User: The target is an HTH domain-containing protein from Natronomonas.

Target sequence: MLRGIDAKTARGDDAAMVNVADRVDLVGEITVYVREDPPSYVSDRQRAVHEVFETLEAAGVLDPVPVVEWPEQVTSSAGEDAEPPLETYREFVDAVGRRALEPFFERRAATGSTDSIVELPAVCIALRADGAVRGLYPCWQEGTHHSIEDCIAALSRGDDIANVDPDR

Starting binder: NSDDEELARLSAIQRGLYRFIREMREESRGGGERGAEIREIISVLFLSLLPIILQMKIAIRRRRRRR

Here is the predicted structure of the unmutated complex.
Amino acid sequence: MLRGIDAKTARGDDAAMVNVADRVDLVGEITVYVREDPPSYVSDRQRAVHEVFETLEAAGVLDPVPVVEWPEQVTSSAGEDAEPPLETYREFVDAVGRRALEPFFERRAATGSTDSIVELPAVCIALRADGAVRGLYPCWQEGTHHSIEDCIAALSRGDDIANVDPDR
Amino acid sequence: NSDDEELARLSAIQRGLYRFIREMREESRGGGERGAEIREIISVLFLSLLPIILQMKIAIRRRRRRR
Repeated sequence: MLRGIDAKTARGDDAAMVNVADRVDLVGEITVYVREDPPSYVSDRQRAVHEVFETLEAAGVLDPVPVVEWPEQVTSSAGEDAEPPLETYREFVDAVGRRALEPFFERRAATGSTDSIVELPAVCIALRADGAVRGLYPCWQEGTHHSIEDCIAALSRGDDIANVDPDR
Repeated sequence: NSDDEELARLSAIQRGLYRFIREMREESRGGGERGAEIREIISVLFLSLLPIILQMKIAIRRRRRRR
């Protein structure tokens, strides 16, 4: 059964009766990460993501979801290494492993040094509960691409988006 | 009742859209620069149509409330 599809006990008073998703069962907080200053061809997808989340929020399916901008890339040795984007990347590596991220968070060596440069995806969605990442999109797990579109589709149906095994 | 049937039909359309988009994404897998362009178009198409379907479902639910 799709959770949250009909039972309306949550927030949105008007959307409460029978709706696509009742979010009372969603355990955790969602954050959307988008790339700052995107080229125009990337900005269409980012705008579409914004519109979908605004629609879900307006319907009472989701509480307001923070959107965080992050840079195109991070490095371990930059003078701004204490920047939150690098900490976020490391948090994601701890949660799903580097292999799960590499197709979407591409790494390369910097100029023959020990530094790594990591390219951040244009859009990323994270679910956190109890101080731990419980959902992460995009990632590669068990031969499957878990895309941000998969996440959004699940949210729109009232389905669970937790795709990170806490016992990893 | 008819509102429940209408919501069920919209939910079926929503699932069909997602399935179609997923299939198109899989068929375009790889393909270098061309494949990536196709996947981007598919993504934008899905993300642009989904809010429309959701807004229709919301309107039906508000009608049922009879405010």

All structures and binding effects discussed here are predicted by computation, not observed in experiments.

What does Leu47Phe do in the binder's second helix?

Expert: It is far inferior by the score. Leu47 nestles among the target's Ala48, Val52, Glu149 and Ile152, whereas the variant has no reliable placement. A rigid aromatic ring may fit this spot poorly.

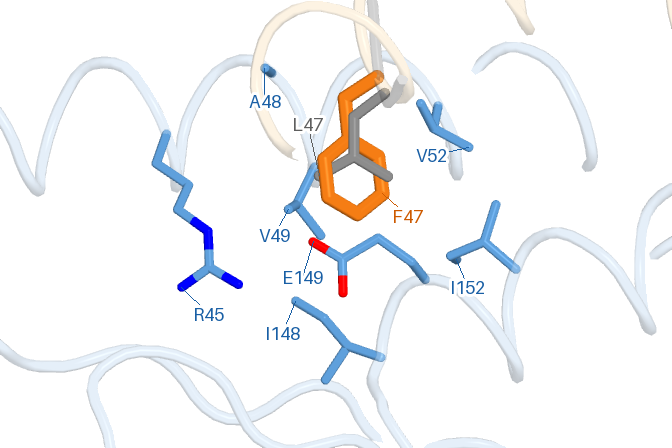
Leu47Phe near target Ala48, Val52, Glu149 and Ile152, with the old side chain gray, the new one orange and target residues blue. The close-ups each come from a single predicted structure, whose polar contacts are dashed; the text counts only contacts that most of the models share.

User: What about Arg29Leu+Ser48Phe?

Expert: The pair scores as far inferior. The binder's loop residue 29 loses a faint touch on target Trp140, while its residue 48 only grazes target Ala48 either way. Binder Leu47 loses contact with Ala48, but these small changes hardly explain the drop.

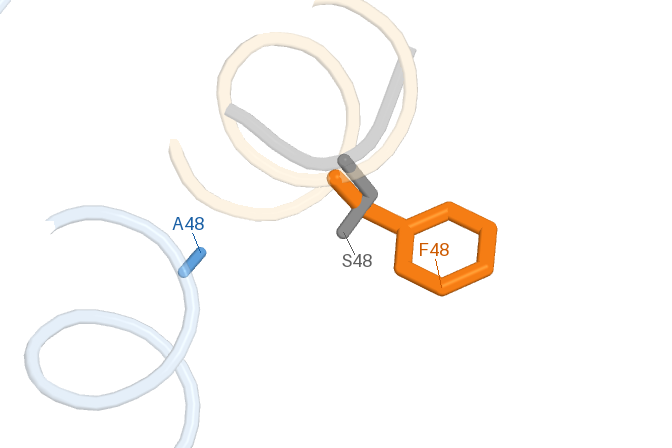
Ser48Phe beside target Ala48.

User: And Gln14Arg, in the first helix?

Expert: By the score, it is far inferior. Gln14 hydrogen-bonds to target Ser156; arginine bonds to that residue's backbone and lies against target Arg157. Bringing two positive charges together may be the cost.

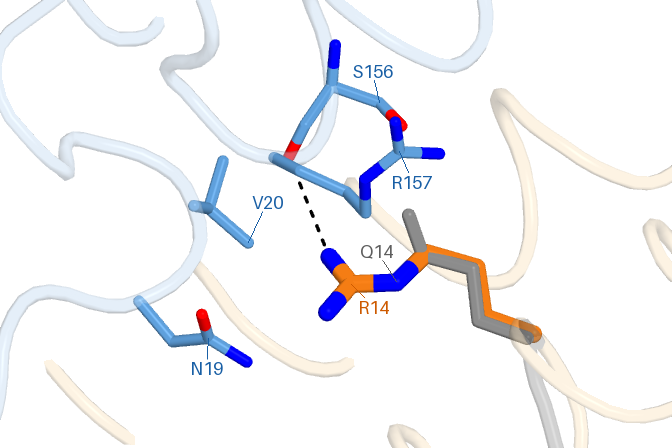
Gln14Arg with target Ser156 and Arg157.

User: How does Leu54Phe+Arg61Glu fare?

Expert: This design is far inferior, with no dependable binding arrangement. In the incumbent, still the starting binder, Leu54 rests on target Val20, Thr55, Leu56 and Ser156, and Arg61 hydrogen-bonds to the backbone of target Val18. Either added bulk or reversed charge could be responsible.

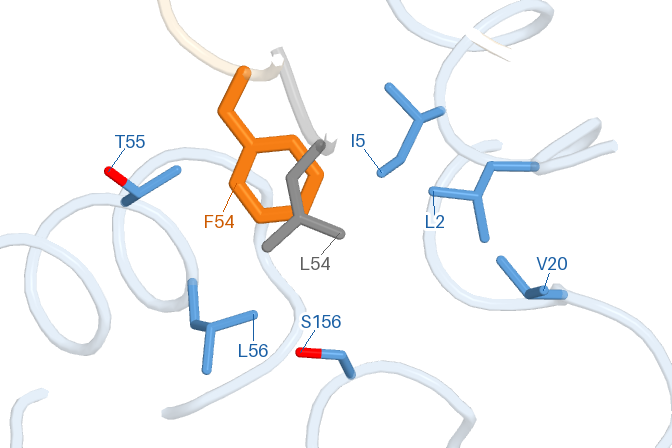
Leu54Phe among target Val20, Thr55, Leu56 and Ser156.

User: What happens with Phe46Gln+Arg65Leu?

Expert: The score rates it far inferior, and its placement is uncertain. Phe46 covers target Glu149 and Ala153, while Arg65 has no stable contact. Losing the ring is a plausible cause, though the edits are not separated.

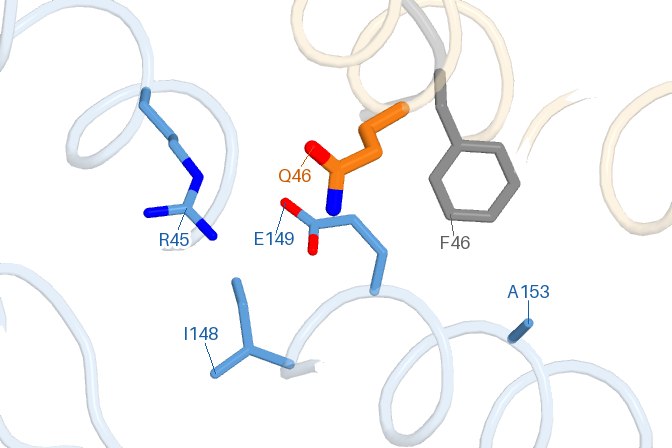
Phe46Gln, overlaid on the earlier design's pose, near target Glu149 and Ala153.

User: And Arg65Met alone?

Expert: It scores level with the incumbent and is not kept. Methionine reaches target Met17, which arginine does not steadily touch, but this contact near the binder's end seems to add little.

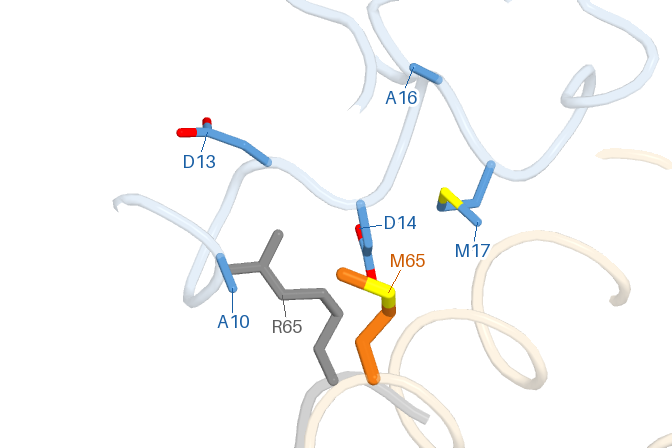
Arg65Met beside target Met17.

User: What of Ser43Asn+Arg61Tyr?

Expert: Together they are far inferior by the score. Ser43 hydrogen-bonds to target Arg45 and Glu149, whereas asparagine merely leans on Glu149. Tyr61 touches target Met17 and Val18 but lacks arginine's backbone bond. Both positions lose hydrogen bonds, so neither can be singled out.

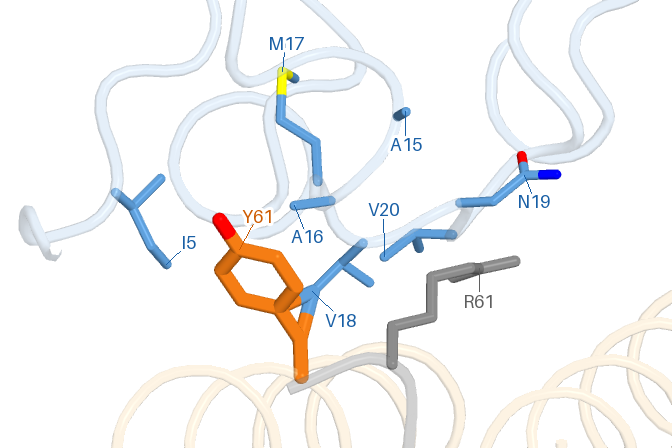
Ser43Asn+Arg61Tyr, seen at position 61, near target Met17, Val18, Asn19 and Val20.

User: What does Pro51Arg do?

Expert: It is superior by the score and becomes the incumbent. Proline touches target Val52; arginine lies along target Glu51 and forms a salt bridge with it. Further bridges appear from binder Arg25 to target Glu149 and from binder Glu40 to target Arg45. Charge pairing probably helps, as may removing a proline from mid-helix.

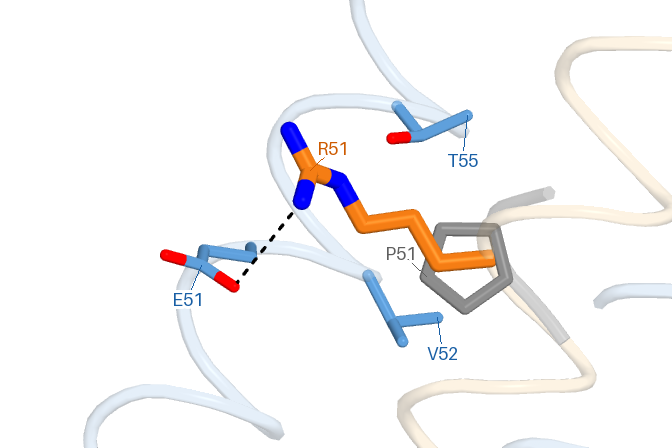
Pro51Arg with target Glu51, Val52 and Thr55.

User: How about Asp4Glu?

Expert: The score is essentially unchanged, so the incumbent stays. Both acidic side chains only brush target Met17.

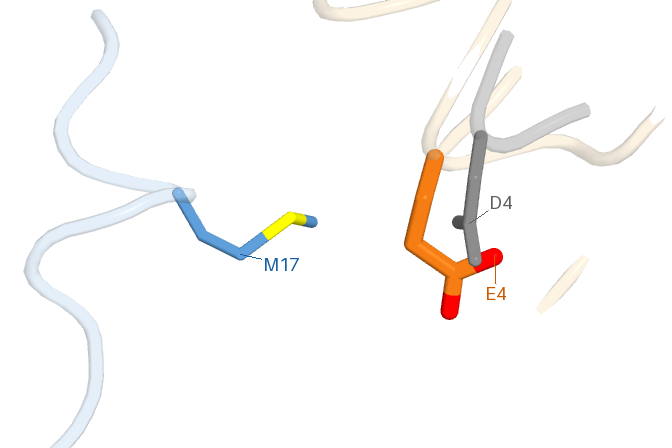
Asp4Glu near target Met17.

User: And Arg61Lys?

Expert: That is inferior by the score. In the incumbent, Arg61 hydrogen-bonds to target Asn19 and touches target Ala21. Lysine only skims target Ala59, and the binder sits differently. Positive charge alone seems insufficient; arginine's reach and broad hydrogen-bonding tip may matter.

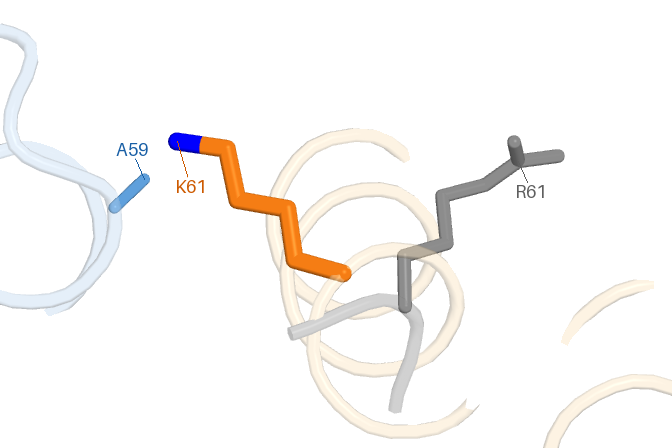
Arg61Lys near target Ala59, with the old binder overlaid on the new pose.

User: What comes of Ser43Gln?

Expert: A far inferior score. Glutamine touches target Arg45 but loses serine's hydrogen bonds to it and to Glu149. The binder shifts, and its Tyr18 lets go of target Asp150 and Ala153. As with asparagine, the larger side chain may not fit where serine bonds.

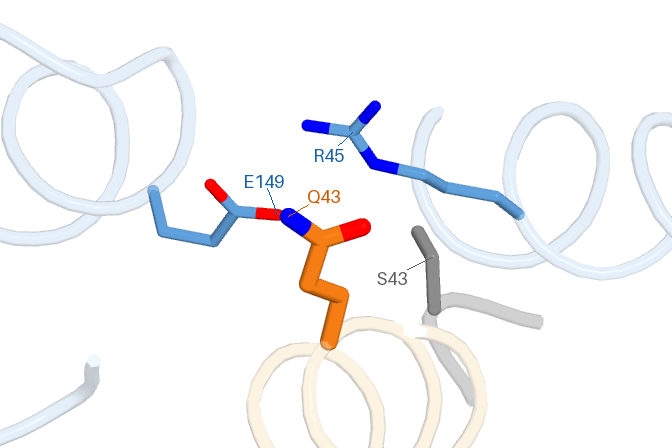
Ser43Gln with target Arg45 and Glu149.

User: How does Arg51His compare?

Expert: It comes out inferior by the score. Histidine touches target Glu51 and Val52 and hydrogen-bonds to target Thr55, but the salt bridge disappears, and binder Leu47 and Leu54 lose some nonpolar contact. A mostly neutral ring appears to be a poor substitute for the charge pair.

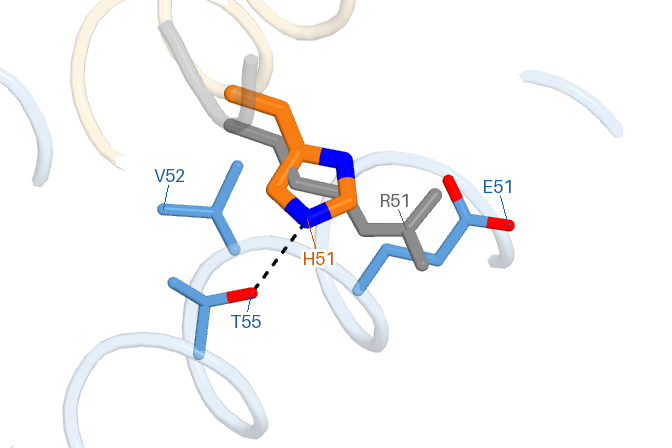
Arg51His beside target Glu51, Val52 and Thr55.

User: And Lys57Arg+Arg65Met?

Expert: The score puts this design far below the incumbent. Like lysine, Arg57 touches target Val20, and it adds a backbone bond to target Ala21 and a salt bridge to target Asp22, but in a different binding arrangement. Met65 makes no lasting contact. Its earlier neutrality casts suspicion on Lys57Arg, without isolating it.

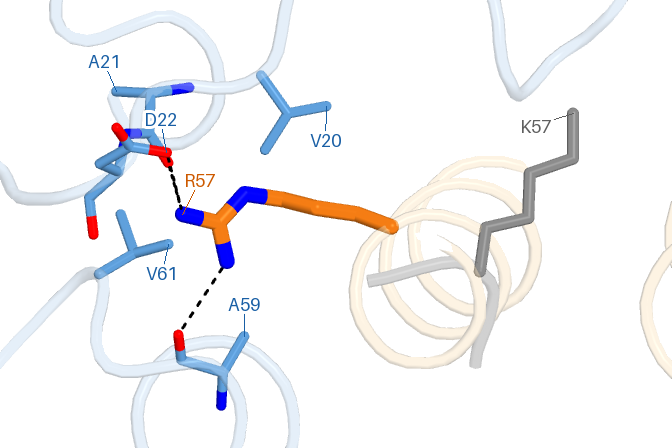
Lys57Arg near target Val20, Ala21 and Asp22, with the old binder overlaid on the new pose.

User: What about Ile21Tyr+Val44Ala?

Expert: Superior by the score, this pair joins Pro51Arg in the incumbent. Ile21, in the first helix, has no consistent target contact, whereas tyrosine hydrogen-bonds to target Ser147 and Glu149. Ala44 keeps valine's contacts with target Asp44 and Arg45 using less bulk. Binder Arg25 loses its bridge to Glu149. The tyrosine's bonds are an appealing explanation, but either edit could contribute.

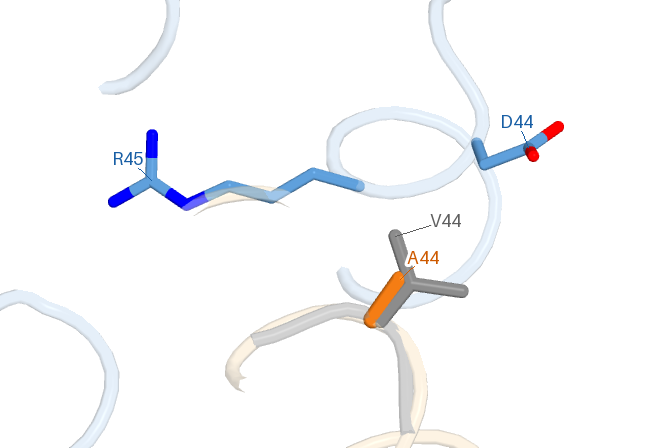
Ile21Tyr+Val44Ala, seen at position 44, against target Asp44 and Arg45.

User: What does Ser11Ala+Leu47Phe give?

Expert: A design that is inferior by the score. Ala11 just grazes target Ala16, where serine has no stable contact. Phe47 keeps leucine's neighbours and adds target Ile148, but binder Tyr21 loses its bond to target Ser147. The ring can be accommodated here, perhaps at the expense of nearby bonding, though the edits are not separated.

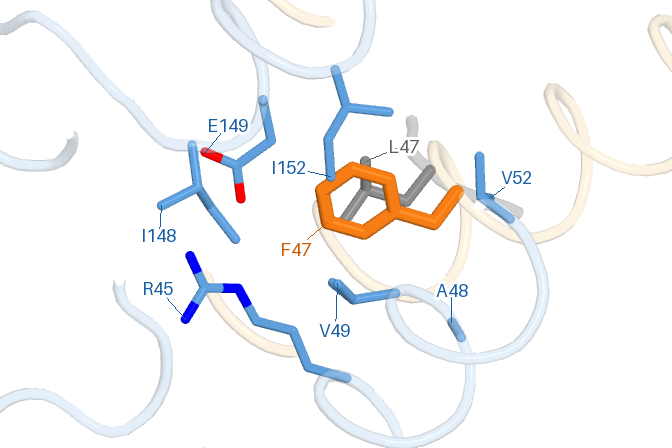
Leu47Phe among target Ala48, Val49, Val52, Ile148, Glu149 and Ile152.

User: And Gln14Arg+Gln55Lys?

Expert: By the score it is far inferior, with no trustworthy placement. In the incumbent, Gln14 bonds to target Ser156, while Gln55 scarcely meets target Thr55. The result agrees with Gln14Arg alone and leaves the lysine's role unclear.

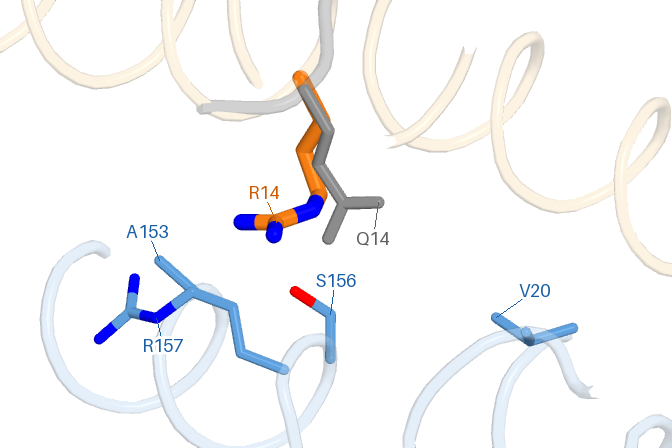
Gln14Arg, overlaid on the earlier design's pose, near target Ser156 and Arg157.

User: How does Gln14Arg+Leu47Phe do?

Expert: It too scores as far inferior, and no convincing complex emerges. It replaces both the glutamine bonded to target Ser156 and the leucine against target Val52 and Ile152, and each edit alone sets the starting binder back.

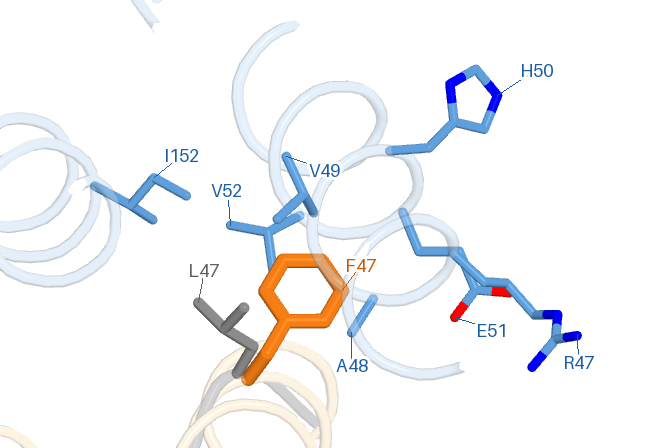
Leu47Phe, overlaid on the earlier design's pose, near target Ala48, Val49, Val52 and Ile152.

User: What about Tyr18Ser?

Expert: The score marks it as inferior. Tyr18 hydrogen-bonds to target Asp150 and covers target Ala153; serine only brushes Ala153, and binder Tyr21 loses its bond to target Ser147. Serine's hydroxyl presumably lacks the reach that the ring provides.

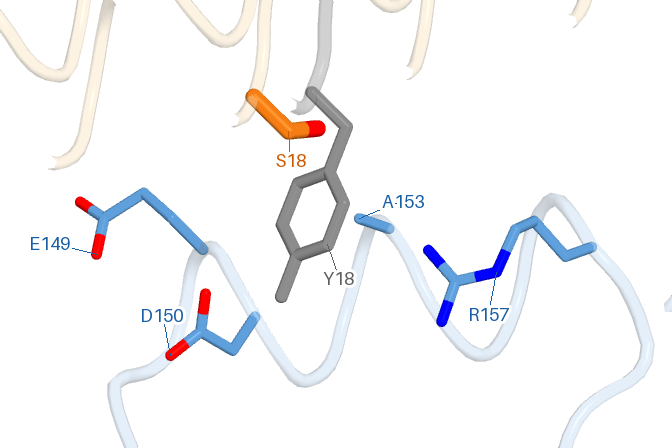
Tyr18Ser near target Asp150 and Ala153.

User: Which design is best overall?

Expert: The one carrying Ile21Tyr+Val44Ala+Pro51Arg. It is far superior to the start by the score, and its interface is predicted with confidence.

Final binder: NSDDEELARLSAIQRGLYRFYREMREESRGGGERGAEIREIISALFLSLLRIILQMKIAIRRRRRRR

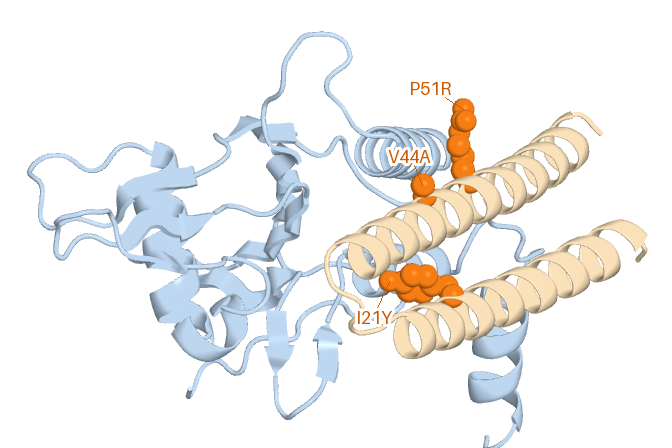
The final complex, with the target pale blue, the binder pale orange and side chains that differ from the start as orange spheres.

User: What does this target want from a binder?

Expert: The predictions favor a nonpolar core bordered by well-fitted polar groups. On the binder's second helix, Leu47 sits against target Val52 and Ile152, Leu54 against target Val20, and Phe46 against target Glu149, although Leu54 and Phe46 are changed only in paired edits. Around them, the favored choices are a small serine at 43 for target Arg45 and Glu149, arginine at 51 for target Glu51, and arginine at 61 near target Val18, Asn19 and Ala59.

On the first helix, they favor neutral Gln14 for target Ser156 and the long reach of Tyr18 for target Asp150, which also pairs with binder Arg22 and Arg25. Tyr21, bonding to target Ser147 and Glu149, is favored together with a small Ala44 on the second helix.

The predictions argue against phenylalanine at binder position 47, arginine at 14, larger amides at 43, and shorter replacements at 18, 51 or 61. Extra contacts alone are not enough, especially when they come with a displaced binder or the loss of existing bonds.